Client: Which surface of the target does this nanobody cover?

Consultant: Mainly two helical stretches of a HEPN domain-containing protein from Pseudomonadota, one near each end of the sequence. What I describe, structures and outcomes alike, comes from prediction and may not match real binding.

Client: Here is the target: MADLEHASSLLRMAHKDFNALVGMQGNSLFVDEIFGFHVQQAVEKALKAWLCICGGDGYPMTHELARLFTLLENQGEEVEPFWSLVQYTMFAVQARYEEGVADMDEPIDRAAEIRNVLTLLTCVEKLMVSKPLA

And the starting binder: QVQLVESGGGLVQAGGSLRLSCAASGRTSSIMAVGWFRQAPGKERDIVAAILLILGNTYYADSVKGRFTISRDNAKNTVYLQMNSLKPEDTAVYYCNAIVLGKSGSRADDSWGQGTQVTVSS

Modelled complex:
């Protein structure tokens, strides 16, 4: 059974992380590791909200985005448009504290990722409001 | 297919106001979010504001909070950016971009309009 209250709470938290992305985009004082962390947080929360909407067996307490994507695929959800966001798993708290582990050879395209996260949030919101209350 | 046309730009003195319009045509019922972006010469295209049309959440870059307001008029299929207290650093070409969800939740349209120039003189 869908847990729309929990999904809504997770989505509001994802919006806070998205708000941070929008706020810091044009500010070079915020390094890409911090930007990437908030991308990862927004995506993690959005995917967990998506799982709550599906009403499956819940979700693991993980920062690994690939696990969350795989759980959604196992429920028949179409997540392929968002798979590239899995790369942001490396920005989880543990990866950020282990300097020299990140493999960021190119700067993050902040405008592109803001659009990708916005698309994911919009997709989850549409699913949430389309779910019948039973 | 969705097409977006930006308008409302122009030359204005610092402290002045402008209202930009992003008029949508075509399959407009598919539009789920609209973002305003701007690009100054030699700089990357940065988000300025966004509105998620399903629940109405809005977002603003820190540099424009309190001065800019994004809004919508569903009857006209138009999203507005009201820009108050304009500063010279707001000078840029402003673009709107619509998030259009296709079949299976994918983004179906990733086009930009021609943009509208905003020039703020001191």
């Amino acid at each position: 059974m869908a847990d729309l209250e929990h999904a809504s709470s997770l989505l509001r938290m994802a919006h806070k992380d998205f708000n941070a992305l929008v706020g810091m985009q044009g500010n070079s004082l915020f390094v890409d590791e911090i930007f990437g962390f908030h991308v990862q947080q927004a995506v993690e929360k959005a995917l967990k909200a998506w799982l709550c909407i599906c009403g499956g067996d819940g979700y693991p307490m993980t920062h690994e985005l690939a696990r969350l994507f795989t759980l959604l695929e196992n429920q028949g959800e179409e997540v392929e448009p968002f798979w590239s966001l899995v790369q942001y798993t490396m920005f989880a708290v543990q990866a950020r504290y282990e300097e020299g582990v990140a493999d960021m050879d190119e700067p993050i395209d902040r405008a592109a990722e803001i659009r990708n996260v916005l698309t994911l949030l919009t997709c989850v919101e549409k699913l949430m409001v389309s779910k019948p209350l039973a | 297919q969705v097409q977006l046309v930006e308008s409302g730009g122009g030359l204005v003195q610092a402290g002045g106001s402008l209202r930009l319009s992003c008029a949508a045509s075509g399959r407009t019922s598919s539009i789920m979010a609209v973002g305003w972006f701007r690009q100054a010469p030699g700089k990357e295209r940065d988000i300025v504001a966004a509105i998620l049309l399903i629940l109405g959440n809005t977002y603003y870059a820190d540099s424009v909070k309190g001065r800019f307001t994004i809004s919508r008029d569903n009857a006209k299929n138009t999203v507005y950016l009201q820009m108050n207290s304009l500063k010279p650093e707001d000078t840029a070409v402003y673009y709107c971009n619509a998030i259009v969800l296709g079949k299976s939740g994918s983004r179906a349209d990733d086009s930009w309009g021609q943009g509208t120039q905003v020039t703020v003189s001191s």

Consultant: Numbering is sequential along each chain, with no antibody scheme. The binder's framework and CDR2 cover target H15 to Q25, while all three CDRs and more framework lie along target I114 to V129. Each candidate is compared with the template, our best design so far.

Client: Consider S104->L in CDR3. Does it raise, lower or preserve binding?

Consultant: It is predicted to lower it. Serine grazes target E78, while leucine only brushes target P81 and C123, and binder D62 leaves target G23. The larger hydrophobic side chain apparently finds nowhere to bury itself.

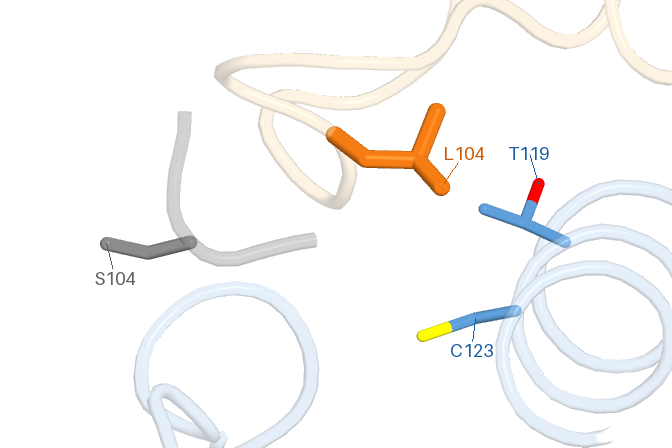
S104->L near target T119 and C123, with the old side chain overlaid in gray, the new one orange and target residues blue. Only one of the repeated predictions is pictured each time, with dashes for its possible hydrogen bonds; only those that persist from model to model count as bonds in the text.

Client: Could L52->Y in CDR2 give a tighter hold?

Consultant: No, a far looser predicted hold. Leucine rests against target L118, but with tyrosine there is no reliable placement of the binder. The ring may be too bulky here.

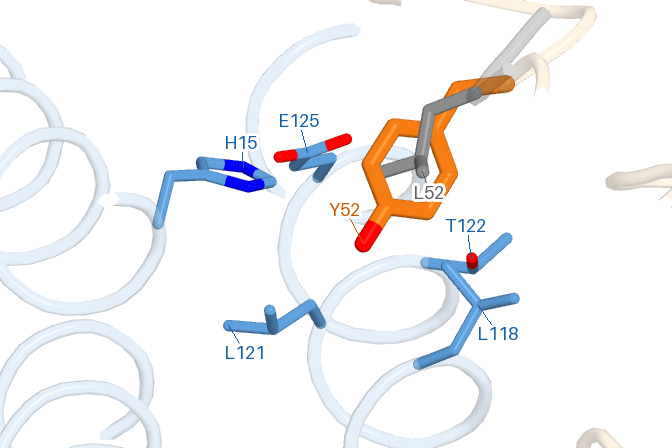
L52->Y with target H15, L118, L121, T122 and E125.

Client: Characterise the outcome of Y59->L in CDR2 with L101->Y in CDR3.

Consultant: Predicted binding is severely impaired. Binder Y59 hydrogen-bonds to target H15 and lies against F18, N19 and V22, while binder L101 covers target T122, C123 and K126. Leucine cannot supply that hydrogen bond, but the modelled complex is too uncertain to blame either mutation.

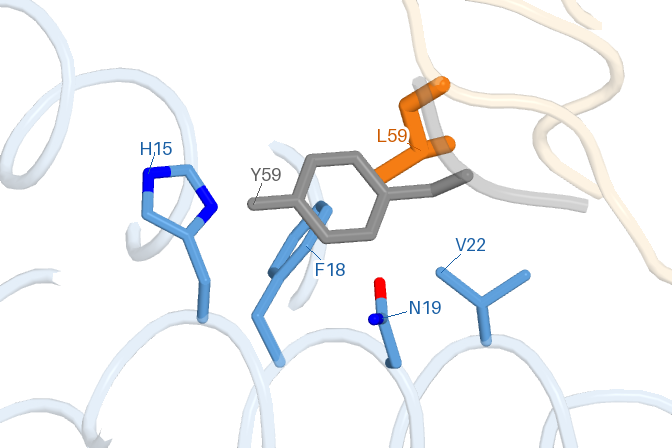
Y59->L with target H15, F18, N19 and V22.

Client: Consider L55->I in CDR2 with I99->T in CDR3. Which way does binding move?

Consultant: Sharply down, in the prediction. Binder L55 leans on target E125, and binder I99 on target L118 and T119. The candidate has no dependable pose. Threonine's smaller, polar side chain may cover L118 poorly, though isoleucine's different branching could also matter.

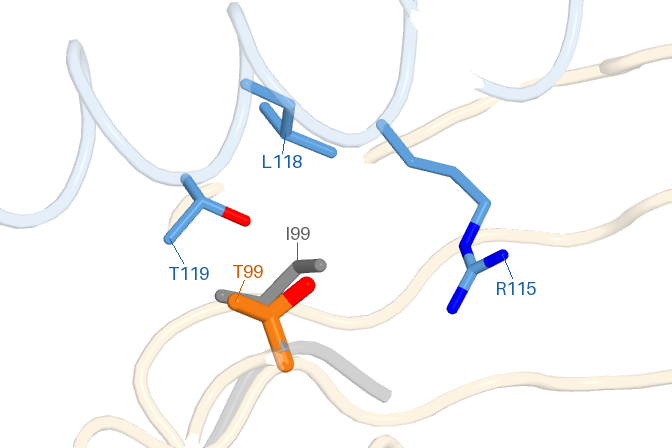
I99->T with target R115, L118 and T119.

Client: Could S106->Y in CDR3 tighten the grip?

Consultant: No, the expected hold stays similar. Serine touches target P81, whereas tyrosine reaches T122, C123 and K126. Binder L101 meanwhile loses target C123, and other contacts come and go, so gains may simply offset losses. The template is still the starting design.

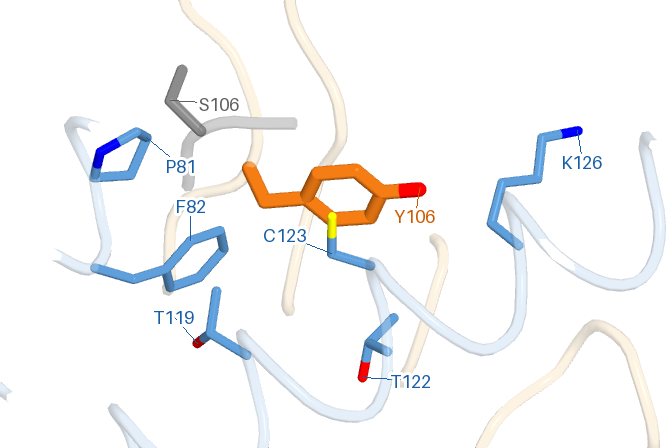
S106->Y with target P81, F82, T119, T122, C123 and K126.

Client: Characterise M32->E in CDR1 with S106->T.

Consultant: Predicted binding improves. Glutamate keeps methionine's contact with target T122 and adds a salt bridge to K126, while threonine touches target P81 as serine does. The charge pair plausibly outweighs a few contacts lost elsewhere, although neither mutation is tried alone. Both enter the template.

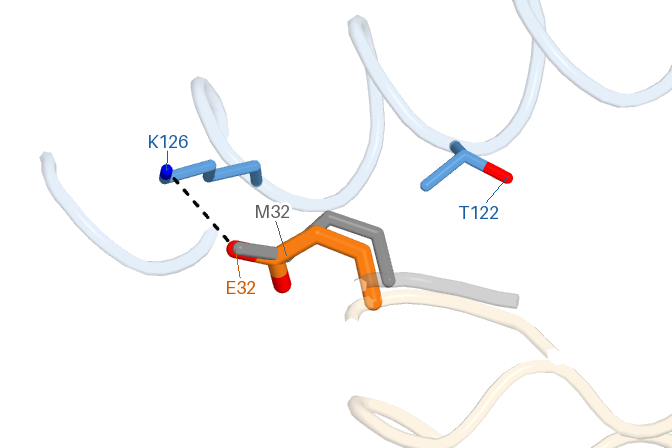
M32->E with target T122 and K126.

Client: Consider G105->S with D110->E, both in CDR3. Is binding raised, lowered or preserved?

Consultant: Raised, by prediction. Glycine skims target F82 and C123, and serine has no lasting contact. The longer glutamate retains aspartate's salt bridge to target R115. Binder T106 moves from target P81 to W50 and hydrogen-bonds to the backbone of E78, and binder R107 no longer sits near the like-charged target R115. The benefit may come from this loop rearrangement. Both mutations are carried forward.

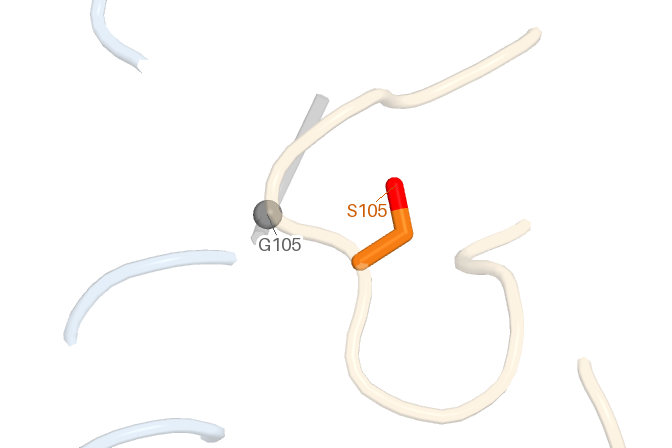
G105->S in an overlay of the two binders, with no target residue close enough to draw.

Client: Could A108->S in CDR3 strengthen the hold?

Consultant: No, the modelled hold is much looser. Alanine just reaches target T119, and serine makes no consistent contact. Binder T106 loses both W50 and E78 on the target, suggesting that even an added hydroxyl can unsettle this loop.

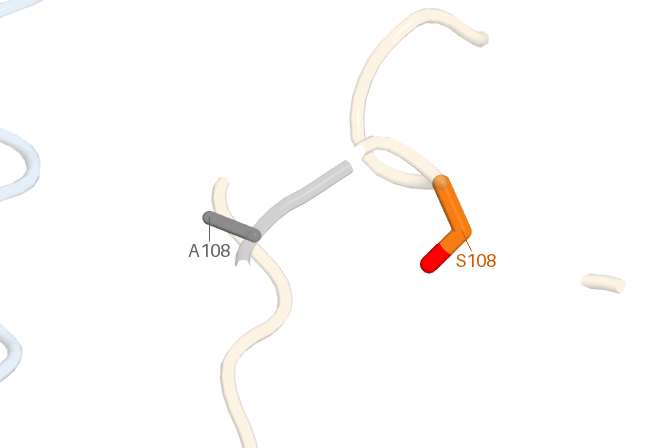
A108->S in an overlay of the two binders, with no target residue close enough to draw.

Client: Characterise L52->E with R107->K in CDR3.

Consultant: Expected binding is impaired. Position 52 trades target L118 for T122 and E125, putting two negative charges together. Neither arginine nor lysine at 107 touches the target steadily, but binder T106 again loses its partners. Repulsion and loop movement could both contribute.

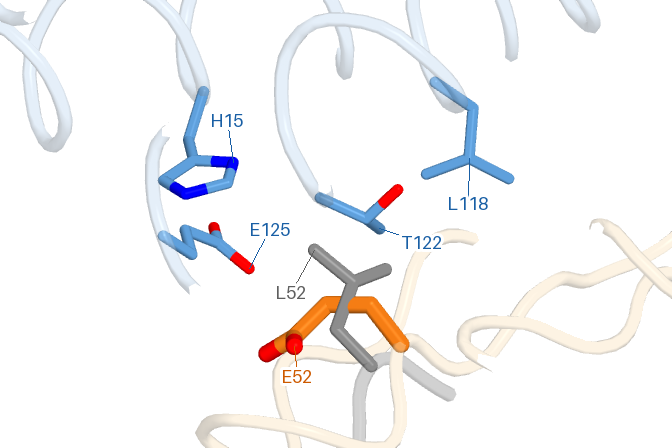
L52->E with target H15, L118, T122 and E125.

Client: Consider R107->I alone. What happens to binding?

Consultant: It is predicted to fall steeply. Isoleucine gains a contact with target T119 that arginine lacks, yet binder T106 loses target W50 and E78, and binder I54 loses target E125. Arginine may support the loop's shape even without a steady partner.

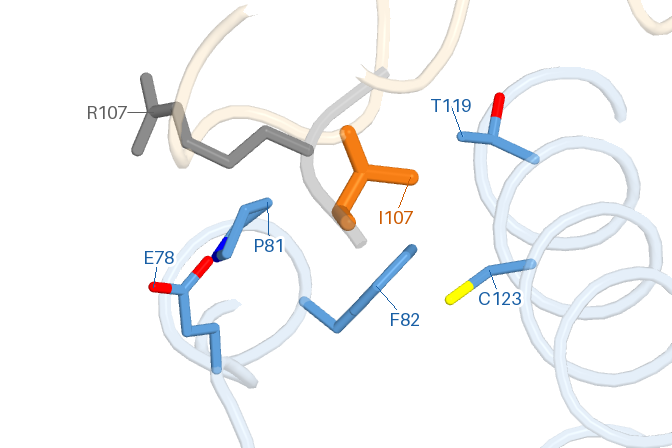
R107->I with target E78, P81, F82, T119 and C123.

Client: Could L55->Y with Y59->R hold the target more tightly?

Consultant: No, far more loosely in the prediction. Leucine's contact with target E125 and tyrosine's with H15, F18 and N19 give way to an unresolved pose. Arginine may fit that partly aromatic patch poorly, but the two effects cannot be separated.

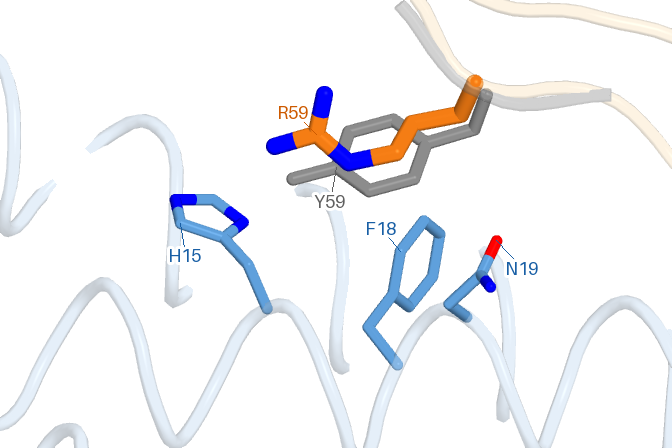
Y59->R laid onto the template's pose, with target H15, F18 and N19.

Client: Characterise L52->K with Y59->D.

Consultant: Computed binding is heavily impaired. Lysine leaves target L118 and forms a salt bridge with E125. Aspartate keeps a hydrogen bond to target H15 and touches F18, but loses N19, and binder I54 slips off target E125 and V129. These polar pairings seem unable to replace the hydrophobic packing.

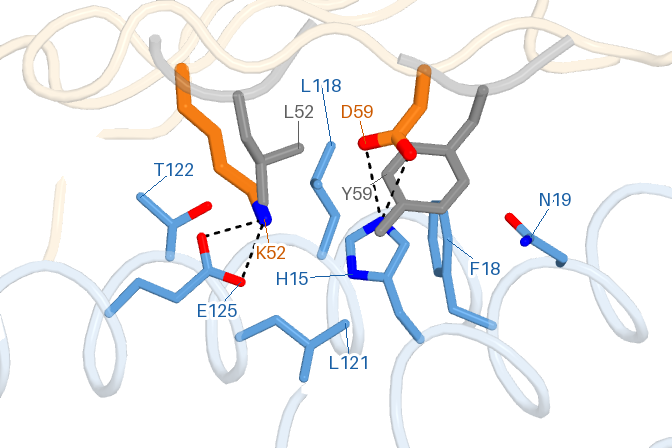
L52->K and Y59->D with target H15, F18, N19, L118, L121, T122 and E125.

Client: Consider Y59->D with R107->I. Does binding rise, fall or stay level?

Consultant: It falls a long way in the model. Aspartate touches target F18 and N19 but lacks tyrosine's bond to H15. Isoleucine picks up target P81, F82 and T119, while binder T106 loses its contacts. R107->I is already costly alone, so aspartate's share is unclear.

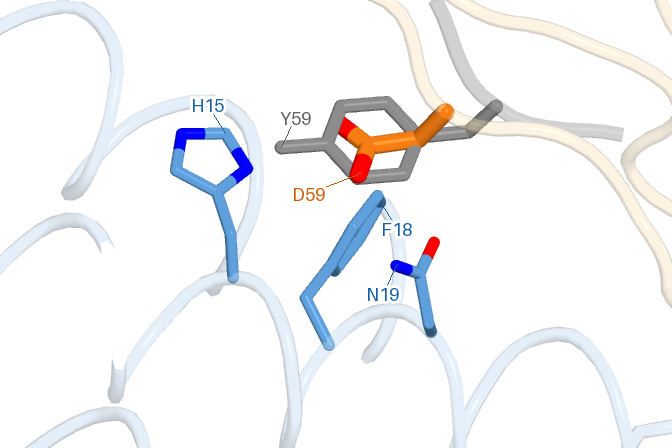
Y59->D with target H15, F18 and N19.

Client: Could I99->L with L101->Y give a firmer hold?

Consultant: No, a looser one is expected. Leucine at 99 keeps target L118 and T119. Tyrosine keeps T122, C123 and K126 and adds hydrogen bonds to the backbone of T119 and C123. However, binder E32 loses its salt bridge to target K126, which may cost more than those bonds return.

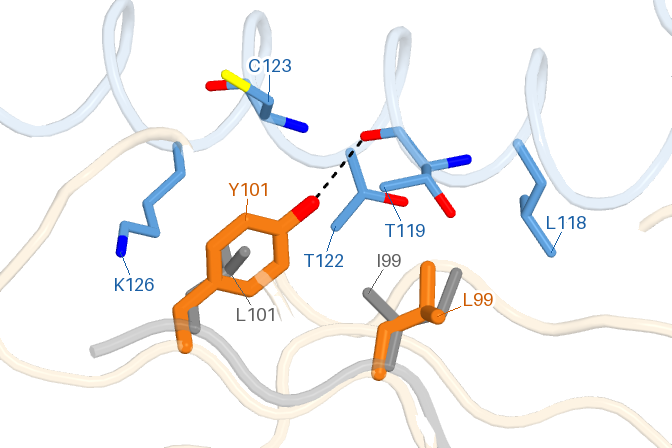
I99->L and L101->Y with target L118, T119, T122, C123 and K126.

Client: Characterise Y59->W.

Consultant: Predicted binding is greatly impaired. Tyrosine fits against target H15, F18 and N19, while tryptophan leaves the binder without a credible placement. Aromatic character alone seems insufficient, and tyrosine's size and hydroxyl probably matter.

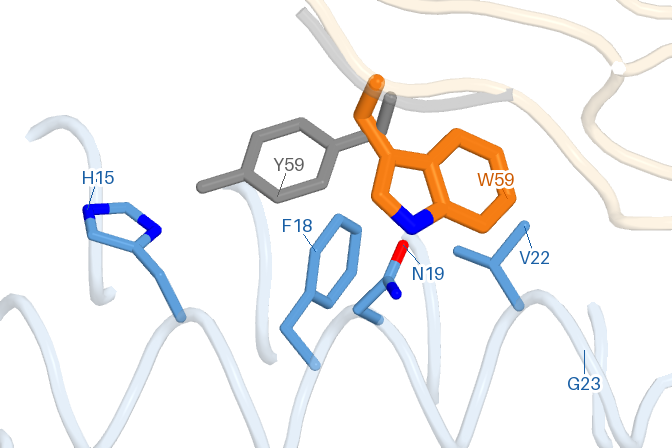
Y59->W laid onto the template's pose, with target H15, F18, N19, V22 and G23.

Client: Consider L52->I. Does it raise, lower or preserve binding?

Consultant: It raises predicted binding. Isoleucine keeps leucine's contact with target L118 and adds T122 and E125. Binder I54 gains target T122, binder Y59 regains target V22, and binder D62 forms a backbone hydrogen bond with target G23. Branching nearer the backbone appears to seat CDR2 better without adding bulk or charge. This becomes the template.

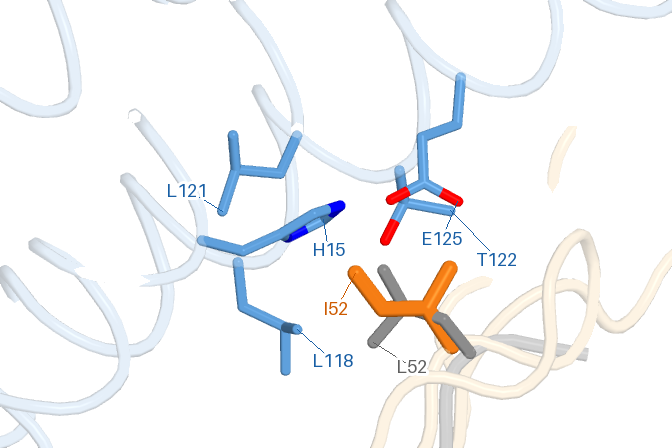
L52->I with target H15, L118, L121, T122 and E125.

Client: Could L55->G tighten the hold?

Consultant: No, the computed hold loosens. Glycine gives up leucine's contact with target E125, binder I54 loses target T122 and E125, and the backbone bond to target G23 disappears. Leucine may help brace its neighbours.

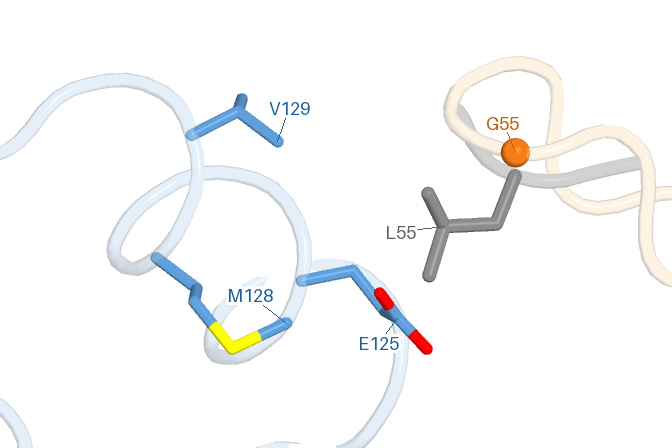
L55->G with target E125, M128 and V129.

Client: Characterise L55->K with E110->Y.

Consultant: Expected binding is badly impaired. Lysine stays against target E125 and adds a salt bridge. Tyrosine touches target R115 and hydrogen-bonds to it and T119, but forfeits glutamate's salt bridge. The framework's backbone bonds to target G23 and Q25 also vanish. The new charge pair may not repay these losses, though neither mutation is isolated.

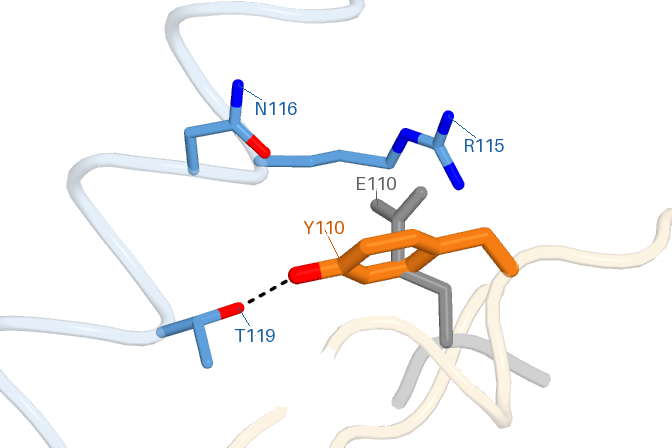
E110->Y in an overlay of the two binders, with target R115, N116 and T119.

Client: Which design comes out best overall?

Consultant: The template carrying M32->E, L52->I, G105->S, S106->T and D110->E. It has a confidently modelled interface and is predicted to bind far better than the starting design.

Its sequence is: QVQLVESGGGLVQAGGSLRLSCAASGRTSSIEAVGWFRQAPGKERDIVAAIILILGNTYYADSVKGRFTISRDNAKNTVYLQMNSLKPEDTAVYYCNAIVLGKSSTRADESWGQGTQVTVSS

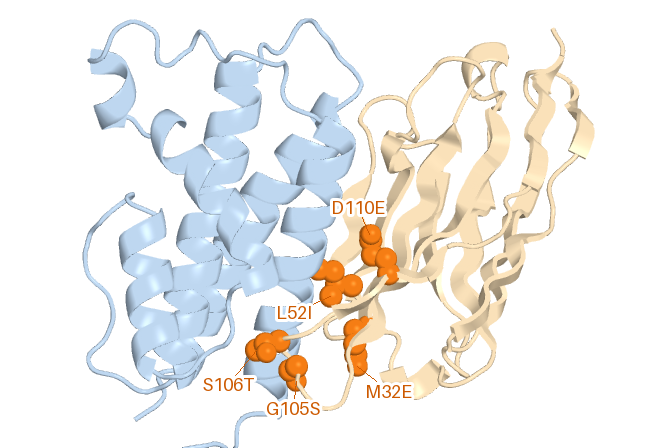
The whole final complex, with the target pale blue, the binder pale orange and side chains that differ from the start as orange spheres.

Client: So what does this target want from a binder?

Consultant: The predictions favor aliphatic packing along the target helix from L118 to V129, supplied by binder I52, I54, L55, I99 and L101. They favor acidic partners for its positive residues, with binder E32 at target K126 and binder E110 at target R115, which binder F37 and W112 also contact. On the other stretch, they favor tyrosine at binder 59 against target H15, F18, N19 and V22, alongside framework contacts from binder D46, I47 and D62 to target V22, G23 and Q25.

In CDR3, they favor keeping S104 and A108 small and retaining R107. In the final model, that arginine pairs with target E78, while binder S105 and T106 lie against target K126, L127 and W50 between them.

They disfavor a ring or a charge at binder 52, removing the side chain at 55, and every tried replacement of Y59, though only tryptophan is tested alone. Candidates that pair a lysine with target E125 also fare poorly, each with a second mutation present. A new contact looks worthwhile mainly when the surrounding packing and salt bridges survive.